Biochemist: This site on the ribonuclease P protein component from Bacteroidota mixes hydrophobic side chains with many arginines and lysines. How does a small helical binder cover the greasy parts while accommodating all that charge?

The target sequence is: MRTNFRKYERLCSKKYIENLFKKGESFVVYPLRIYLTTAHPVAYTGVQVVFAVPQRNFRKATQRNLLRRRLRESYRNNKQIISNLLYSTHFTIHIGFLYIAKEIENYSSIEEAMIKSLQLIAEKYKNSPIEEK

The starting minibinder is: QAFSAEFLNSPNGQAFLEFLEAMLEDYREEFENGDLSEEEREDLLEDYEDMLEIREAFRAAQAAAQ

In silico complex, binder last:
């Protein structure tokens, strides 16, 4: 089954990407490191995501493309875990997924980590991300 | 201009660059293999050009900081 990955779900703003790494929180669910922040300017989707595979660990573009496809697919298939955030009208959640393993993990391992990551995000924001202090 | 030497040399600065490079690769793949409308292609091109400018600014700031 295939779920469209629309432009407004992609985290493409320079300002928001910079804020993710300057102001955001991070945590690890191996083989992923997750960067996470909220923004007061509200986007339509409520959640925007970006996926990265480090060139320093994977020099071939085919390797990086394979891993990014696995990350995107695992997110697309499991994003309903954070459905309360997907349809928010008052804030935007920005999530960065960084692949930190030095070997190509299989899809099931990546999907397990994605599911666990999304569950942690859902728990963190189950009421209101603006109220996080 | 927007990048301090502290950020450029930090783990978060390196992660930022890795995200930019990954996004640029995704955009190139989408142009070549994506089923894009004319409007979607134009939007993606704007984002791509913005990300290229950011990457070049990052690289220039890295060179100046050495």
């Amino acid at each position: 089954m295939r779920t469209n990955f629309r432009k407004y779900e992609r985290l493409c703003s320079k300002k928001y990407i910079e804020n993710l790494f300057k102001k955001g929180e991070s945590f690890v669910v191996y083989p992923l490191r997750i960067y996470l922040t909220t923004a007061h300017p509200v986007a339509y989707t409520g959640v925007q995501v970006v996926f990265a595979v480090p060139q320093r660990n994977f020099r071939k573009a085919t390797q990086r493309n394979l891993l990014r496809r696995r990350l995107r697919e695992s997110y697309r298939n499991n994003k309903q875990i954070i459905s309360n955030l997907l349809y928010s009208t008052h804030f935007t959640i920005h999530i960065g997924f960084l692949y930190i393993a030095k070997e190509i993990e299989n899809y099931s391992s990546i999907e397990e980590a994605m599911i666990k990551s999304l569950q942690l995000i859902a728990e963190k924001y189950k009421n209101s991300p603006i109220e996080e202090k | 201009q927007a990048f301090s030497a502290e950020f450029l040399n930090s783990p978060n600065g390196q992660a930022f660059l890795e995200f930019l490079e990954a996004m640029l690769e995704d955009y190139r793949e989408e142009f070549e293999n994506g089923d894009l409308s004319e409007e979607e292609r134009e939007d993606l091109l704007e984002d791509y050009e913005d990300m290229l400018e950011i990457r070049e600014a990052f690289r220039a700031a890295q060179a100046a900081a050495q």

Structural biologist: We can compare each mutant with the parent sequence, meaning the best design so far. Every structure and effect on binding here is a model's prediction, with no assay behind it.

Biochemist: In the binder's second helix, E18 touches target P54, hydrogen-bonds to the Q55 backbone and pairs with R56. F19 lies against target F21 and strand residues V50 to A52 and G96 to L98. Can E18M with F19L be regarded as beneficial?

Structural biologist: No, the pair is predicted to be detrimental, and the mutant has no reliable placement. Losing either the charge or the broad ring could be responsible.

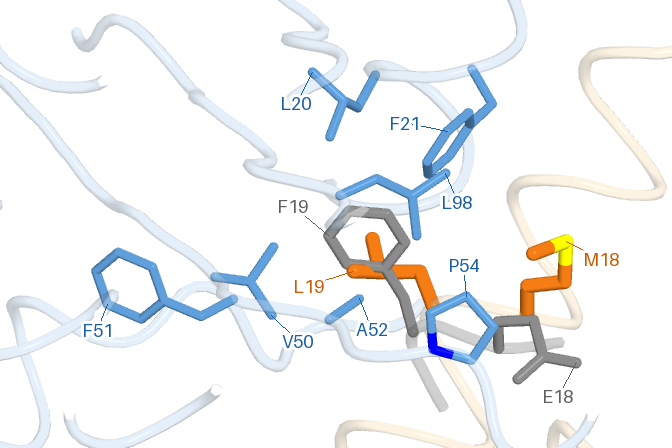
F19L and E18M near target F21, A52 and P54, with old side chains gray, new ones orange and target residues blue. In every panel, a dashed line is a polar contact in that particular model; the text follows the consensus of the predictions, so the two can differ.

Biochemist: Binder A22 touches target A52. Does F19L with A22V hurt or help?

Structural biologist: It hurts badly in the prediction, leaving no dependable pose. Valine's branching may crowd A52 or strain the helix, but its effect cannot be separated from leucine's.

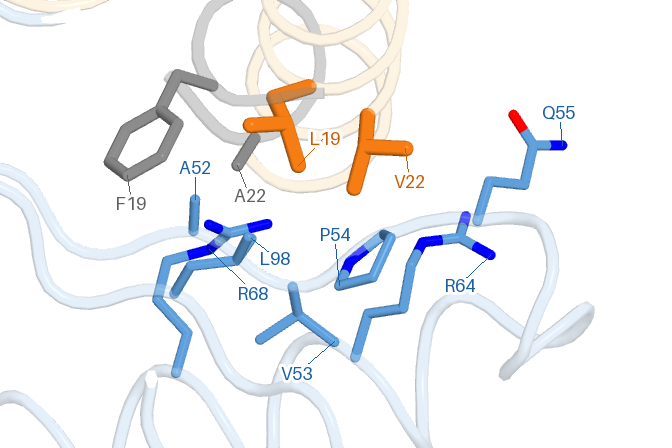
F19L and A22V near target A52, V53 and L98.

Biochemist: Does F19M alone, replacing the ring on that hydrophobic patch, retain, exceed or fall short of the parent's binding?

Structural biologist: It is predicted to fall short, with uncertain docking. In this sequence, a flexible chain may locate the helix less firmly than a ring.

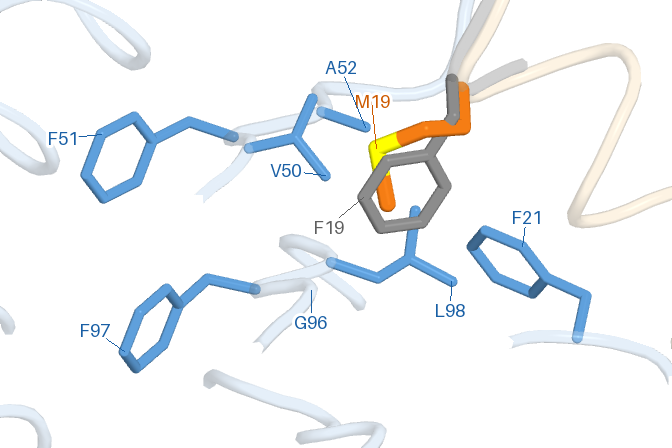
F19M beside target F21, V50, A52 and L98.

Biochemist: M51, in the binder's third helix, touches target C12 and I17. Is M51R with F19M beneficial?

Structural biologist: No, the computed loss is large, and no pose is trustworthy. Since F19M alone loses less, arginine probably adds a penalty by bringing charge to a nonpolar contact.

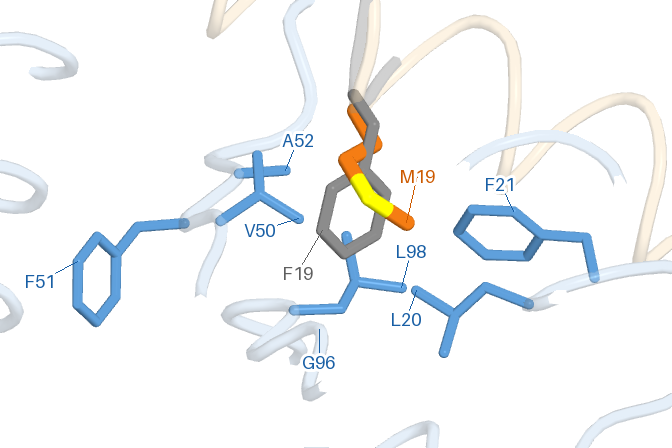
F19M near target F21, V50 and A52, with the mutant laid onto the earlier design's pose.

Biochemist: Does A22S, at the small contact with target A52, hurt or help?

Structural biologist: It is predicted to help, and this becomes the parent sequence. Serine keeps the A52 contact and hydrogen-bonds to the target's V53 backbone. The hydroxyl seems to supply a polar partner for very little added bulk.

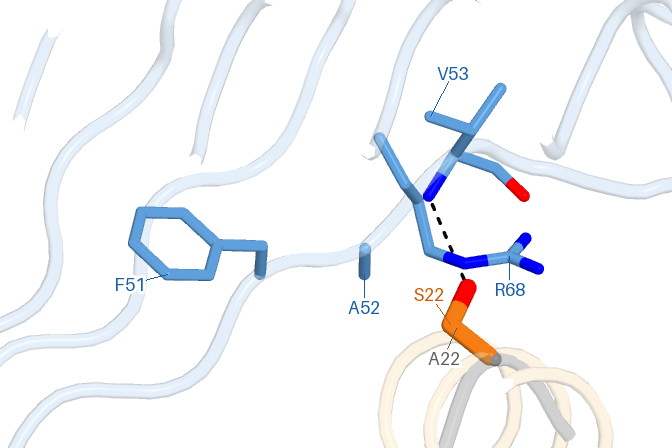
A22S beside target A52 and V53.

Biochemist: Binder F19 now also reaches target Y35, while binder E30 has no steady partner. How does F19K with E30L compare with the parent?

Structural biologist: It falls far short in the prediction and cannot be placed reliably. Burying lysine's charge in the hydrophobic patch is the likelier cause, though it is not isolated.

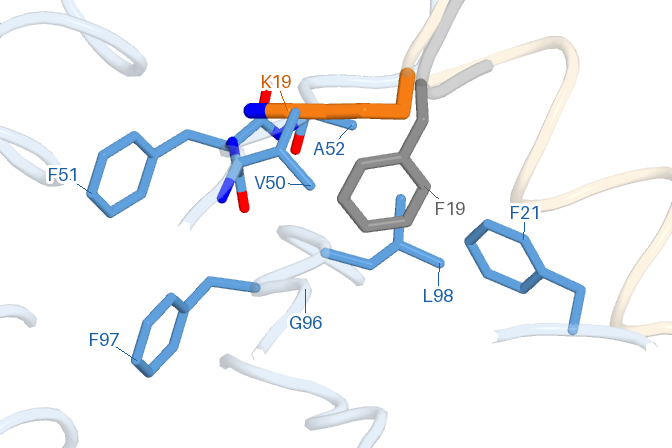
F19K near target F21, V50 and L98, with the mutant laid onto the earlier design's pose.

Biochemist: Binder E29 forms a salt bridge with target R69. Is E29Q beneficial when combined with F19M at the patch?

Structural biologist: No, it is predicted to be strongly detrimental, with no convincing pose. Removing an ion pair along with the ring may be too much for this parent.

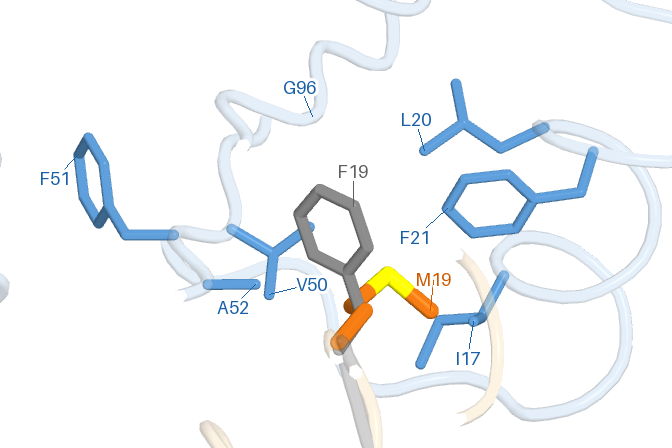
F19M near target I17, F21 and V50, with the mutant laid onto the earlier design's pose.

Biochemist: F19H keeps a ring against target F21 and the strands. Does it hurt or help?

Structural biologist: It hurts greatly in the model, and the docking is unresolved. Histidine is smaller and more polar, and its nitrogens probably find few partners on this greasy surface.

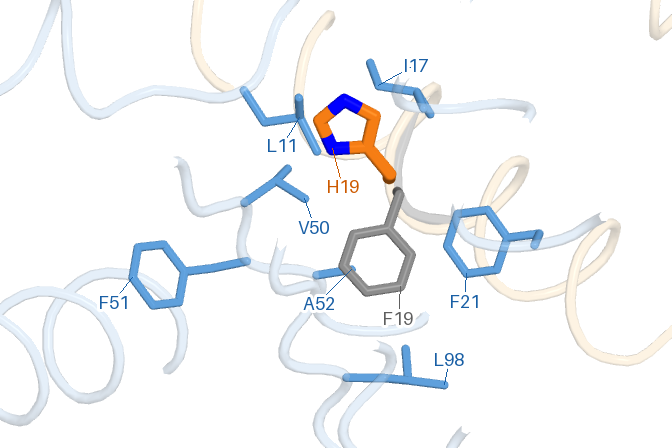
F19H near target F21, V50 and A52, with the mutant laid onto the earlier design's pose.

Biochemist: Binder E25 forms salt bridges with target R64 and R68, whereas binder E30 lacks a regular contact. Does E25Q with E30D match the parent?

Structural biologist: Predicted binding falls far short. Q25 still touches R68 but loses both bridges, D30 only grazes target F5, and binder M51 leaves target I17. Neutralizing the acid between two arginines is the likely cost.

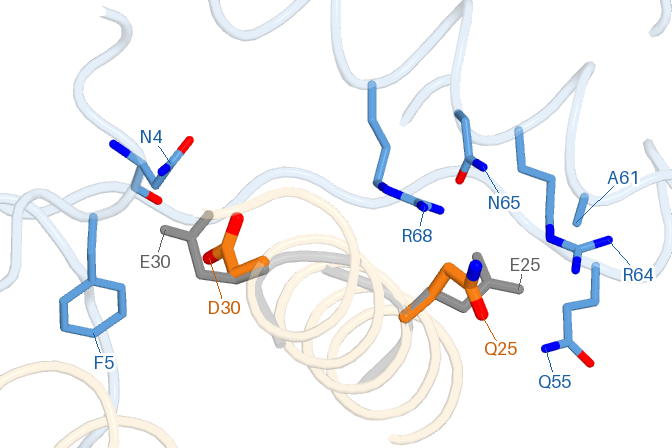
E25Q and E30D with target R64, R68 and F5.

Biochemist: Binder F16 rests on the target helix at I17, E18 and F21, and binder E40 has no steady contact. Is F16R with E40R beneficial?

Structural biologist: No, it is computed to be detrimental. R16 keeps those neighbors and hydrogen-bonds to the I17 backbone, but R40 approaches target R10. Binder F7 and M51 also lose target F21 and I17, respectively. Repulsion and disturbed packing could both contribute.

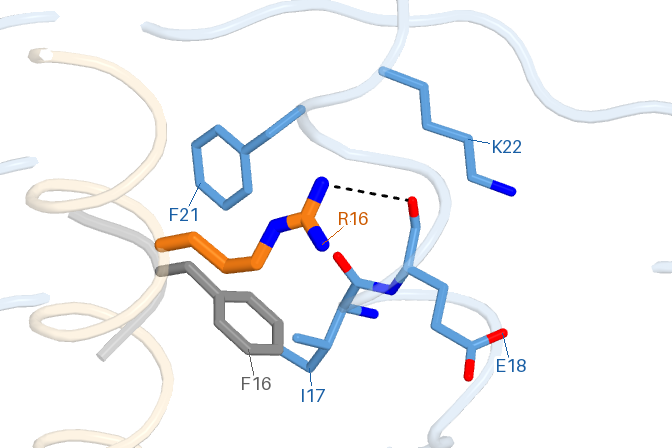
F16R beside target I17, E18 and F21.

Biochemist: Binder I54 touches target K14. Does I54V hurt or help alongside E40S at that unengaged position?

Structural biologist: Neither, by prediction, so the parent stays. Valine still reaches K14, serine finds no lasting partner, and binder E29 gains contact with target N65. Isoleucine's extra carbon seems dispensable.

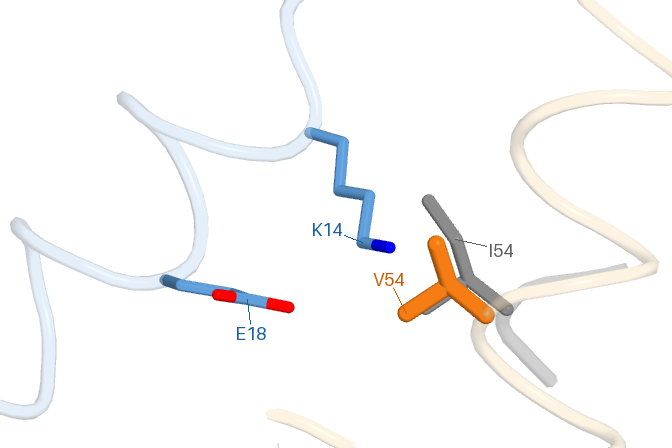
I54V beside target K14 and E18.

Biochemist: F3, in the binder's opening loop, brushes target E18, and binder E25 bridges target R64 and R68. Where does F3L with E25Y stand?

Structural biologist: Far short of the parent's predicted binding, without a credible pose. Tyrosine cannot replace the charge, which fits the E25Q mutant, although both carry a second substitution.

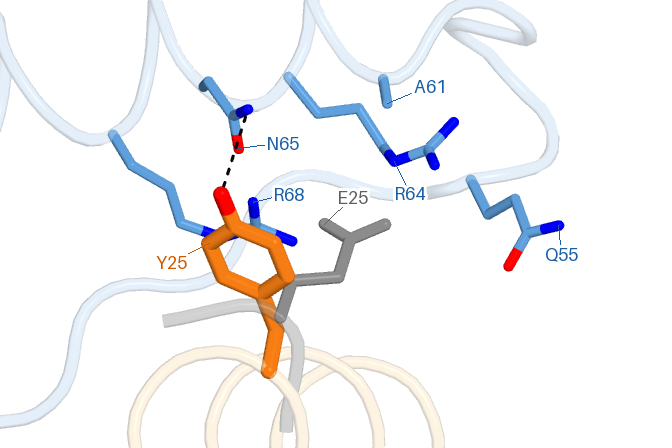
E25Y near target R64, N65 and R68.

Biochemist: Is E30D beneficial alone, given that the glutamate has no consistent partner?

Structural biologist: No, it is inconsequential in the prediction and is not kept. Aspartate pairs with target R10, perhaps too exposed to water to gain much. This points to E25Q as the cause of the earlier E25Q and E30D loss.

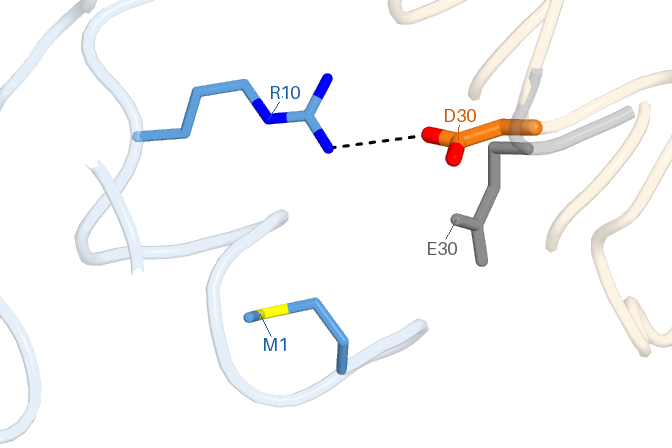
E30D with target M1 and R10.

Biochemist: Binder E18 touches target P54 and pairs with R56. Does E18D hurt or help?

Structural biologist: It helps in the model and joins the parent sequence. Aspartate keeps both interactions, and binder Q14 now meets R56. A shorter acid may hold the bridge with less flexibility to give up, though the contacts alone do not establish that.

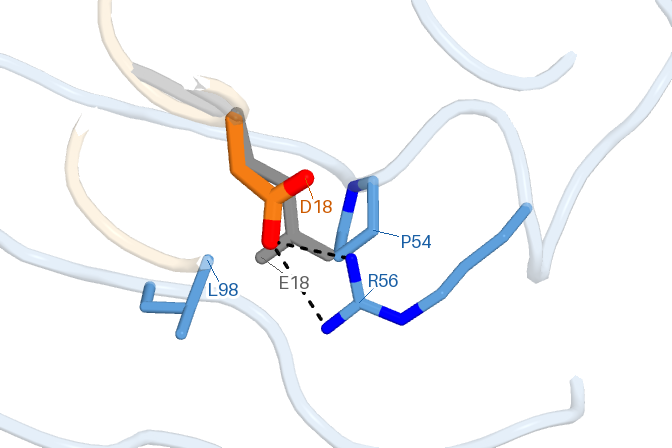
E18D beside target P54 and R56.

Biochemist: With binder F19 on the hydrophobic patch and I54 against target K14, does F19M with I54V retain, exceed or fall short of this parent's binding?

Structural biologist: It is predicted to exceed it, and both are carried forward. M19 touches target F21, V50, A52 and G96, a smaller footprint than the ring's. Meanwhile binder D18 settles against target R56, S22 hydrogen-bonds to target R68, and D50 meets target K14. Methionine appeared only in losing mutants before, so context matters. Perhaps S22 and D18 together now steady the helix enough for a flexible chain to fit, but valine's share is unknown.

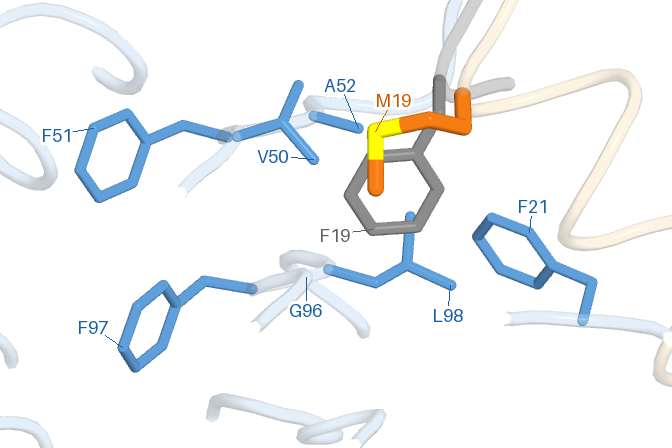
F19M beside target F21, V50, A52 and G96.

Biochemist: Binder A15 touches target F21 and Y35, while binder Y27 skims target R10 and C12. Is A15T with Y27R beneficial?

Structural biologist: No, the model finds it very detrimental. Threonine keeps alanine's contacts, but R27 sits near target R10. Although binder N12 gains contact with target F21, binder F3 loses target K22, and Q14 and D18 lose packing against target R56. Repulsion is plausible, as is threonine's poor fit in a helix.

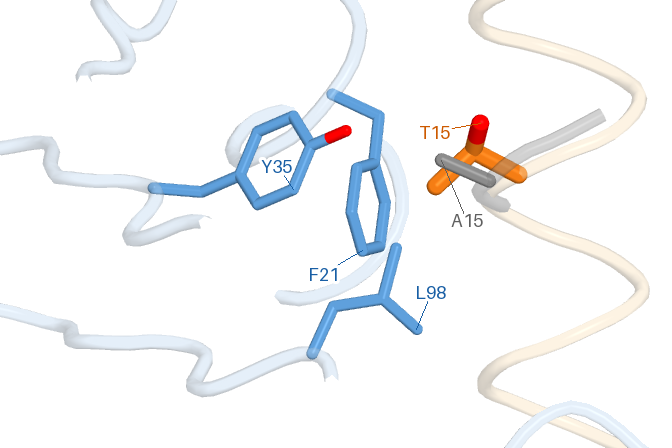
A15T beside target F21, Y35 and L98.

Biochemist: In the binder's third helix, D43 grazes target K7 and D47 touches target C12. Does D43Q with D47W hurt or help?

Structural biologist: The pair is predicted to help and enters the parent sequence. Tryptophan spreads across target F5, K7, R10 and C12. Q43 touches F5, as do binder E40 and L44, and binder Y27 settles on C12. An indole can lie along lysine and arginine side chains, which may explain the gain, though neither substitution is isolated.

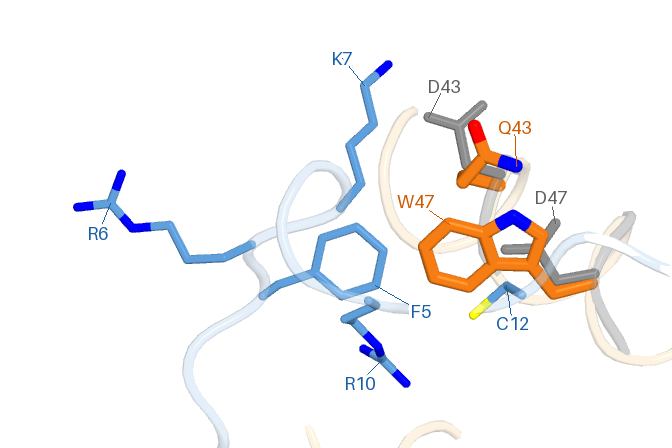
D47W and D43Q near target F5, K7, R10 and C12.

Biochemist: Binder A2 makes a backbone hydrogen bond to target K22, and A15 touches target F21 and Y35. How does A2R with A15W compare?

Structural biologist: It exceeds the parent's predicted binding, and both are kept. Binder R2 retains the hydrogen bond and pairs with target E18. W15 covers target F21, R33, Y35, L98 and I100. Binder N12 shifts its hydrogen bond from target F21's backbone to Y35, and M19 reaches L98. Both the ion pair and the wider hydrophobic coverage could contribute.

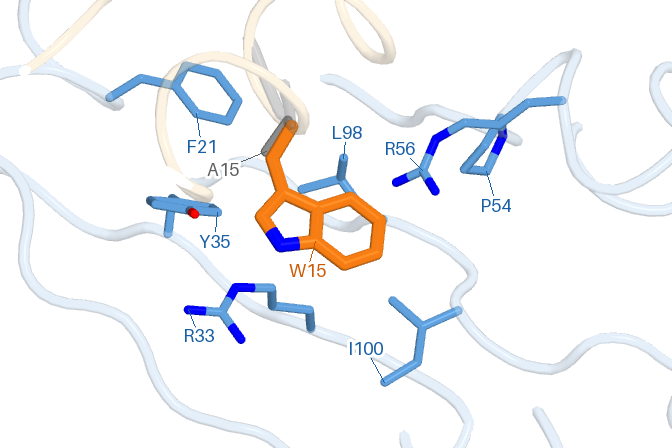
A15W beside target F21, R33, Y35, L98 and I100.

Biochemist: Binder F16 lies on target I17, E18 and F21. Is F16M beneficial?

Structural biologist: No, it is computed to be inconsequential, so phenylalanine stays. Methionine loses I17 but keeps the other neighbors, and binder N12 regains its bond to the F21 backbone. A ring seems optional here.

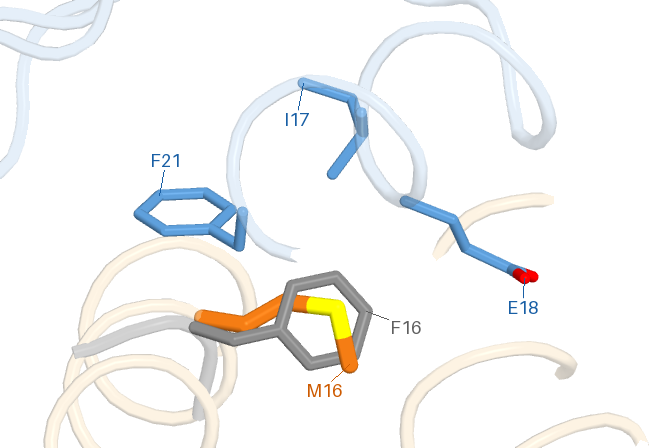
F16M beside target I17, E18 and F21.

Biochemist: Which design is best overall?

Structural biologist: The one carrying A2R, A15W, E18D, F19M, A22S, D43Q, D47W and I54V. Its predicted binding is far better than the starting design's, and its interface is modelled with confidence.

Its sequence is: QRFSAEFLNSPNGQWFLDMLESMLEDYREEFENGDLSEEEREQLLEWYEDMLEVREAFRAAQAAAQ

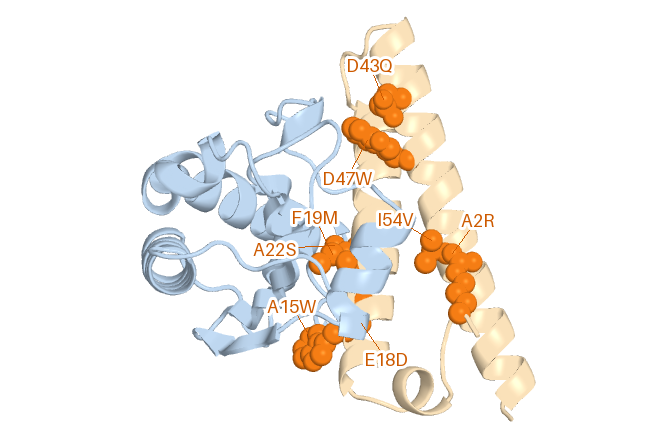
The final complex, with the target pale blue, the binder pale orange and side chains that differ from the start as orange spheres.

Biochemist: What does this target want from a binder?

Structural biologist: The predictions favor a hydrophobic center edged with acids. Binder positions 15, 16 and 19 cover target F21 and its surroundings, with tryptophan at 15 and phenylalanine or methionine at 16. Position 19 needs a sizable nonpolar chain, with methionine succeeding only alongside D18, S22 and V54. Binder M23 and M51 cover target I17, and W47 lies across target K7, R10 and C12.

Around that center, they favor a small hydroxyl at 22 for the target's V53 backbone, aspartate at 18 for target R56, and acids at 25 and 26 for target R64, R68 and R72. Positive charge appears useful where it meets an acid, as binder R2 meets target E18. They argue against polar or charged groups at 19, removing the charge at 25, and placing arginine at 51 or near target R10, though most of those warnings come from paired substitutions.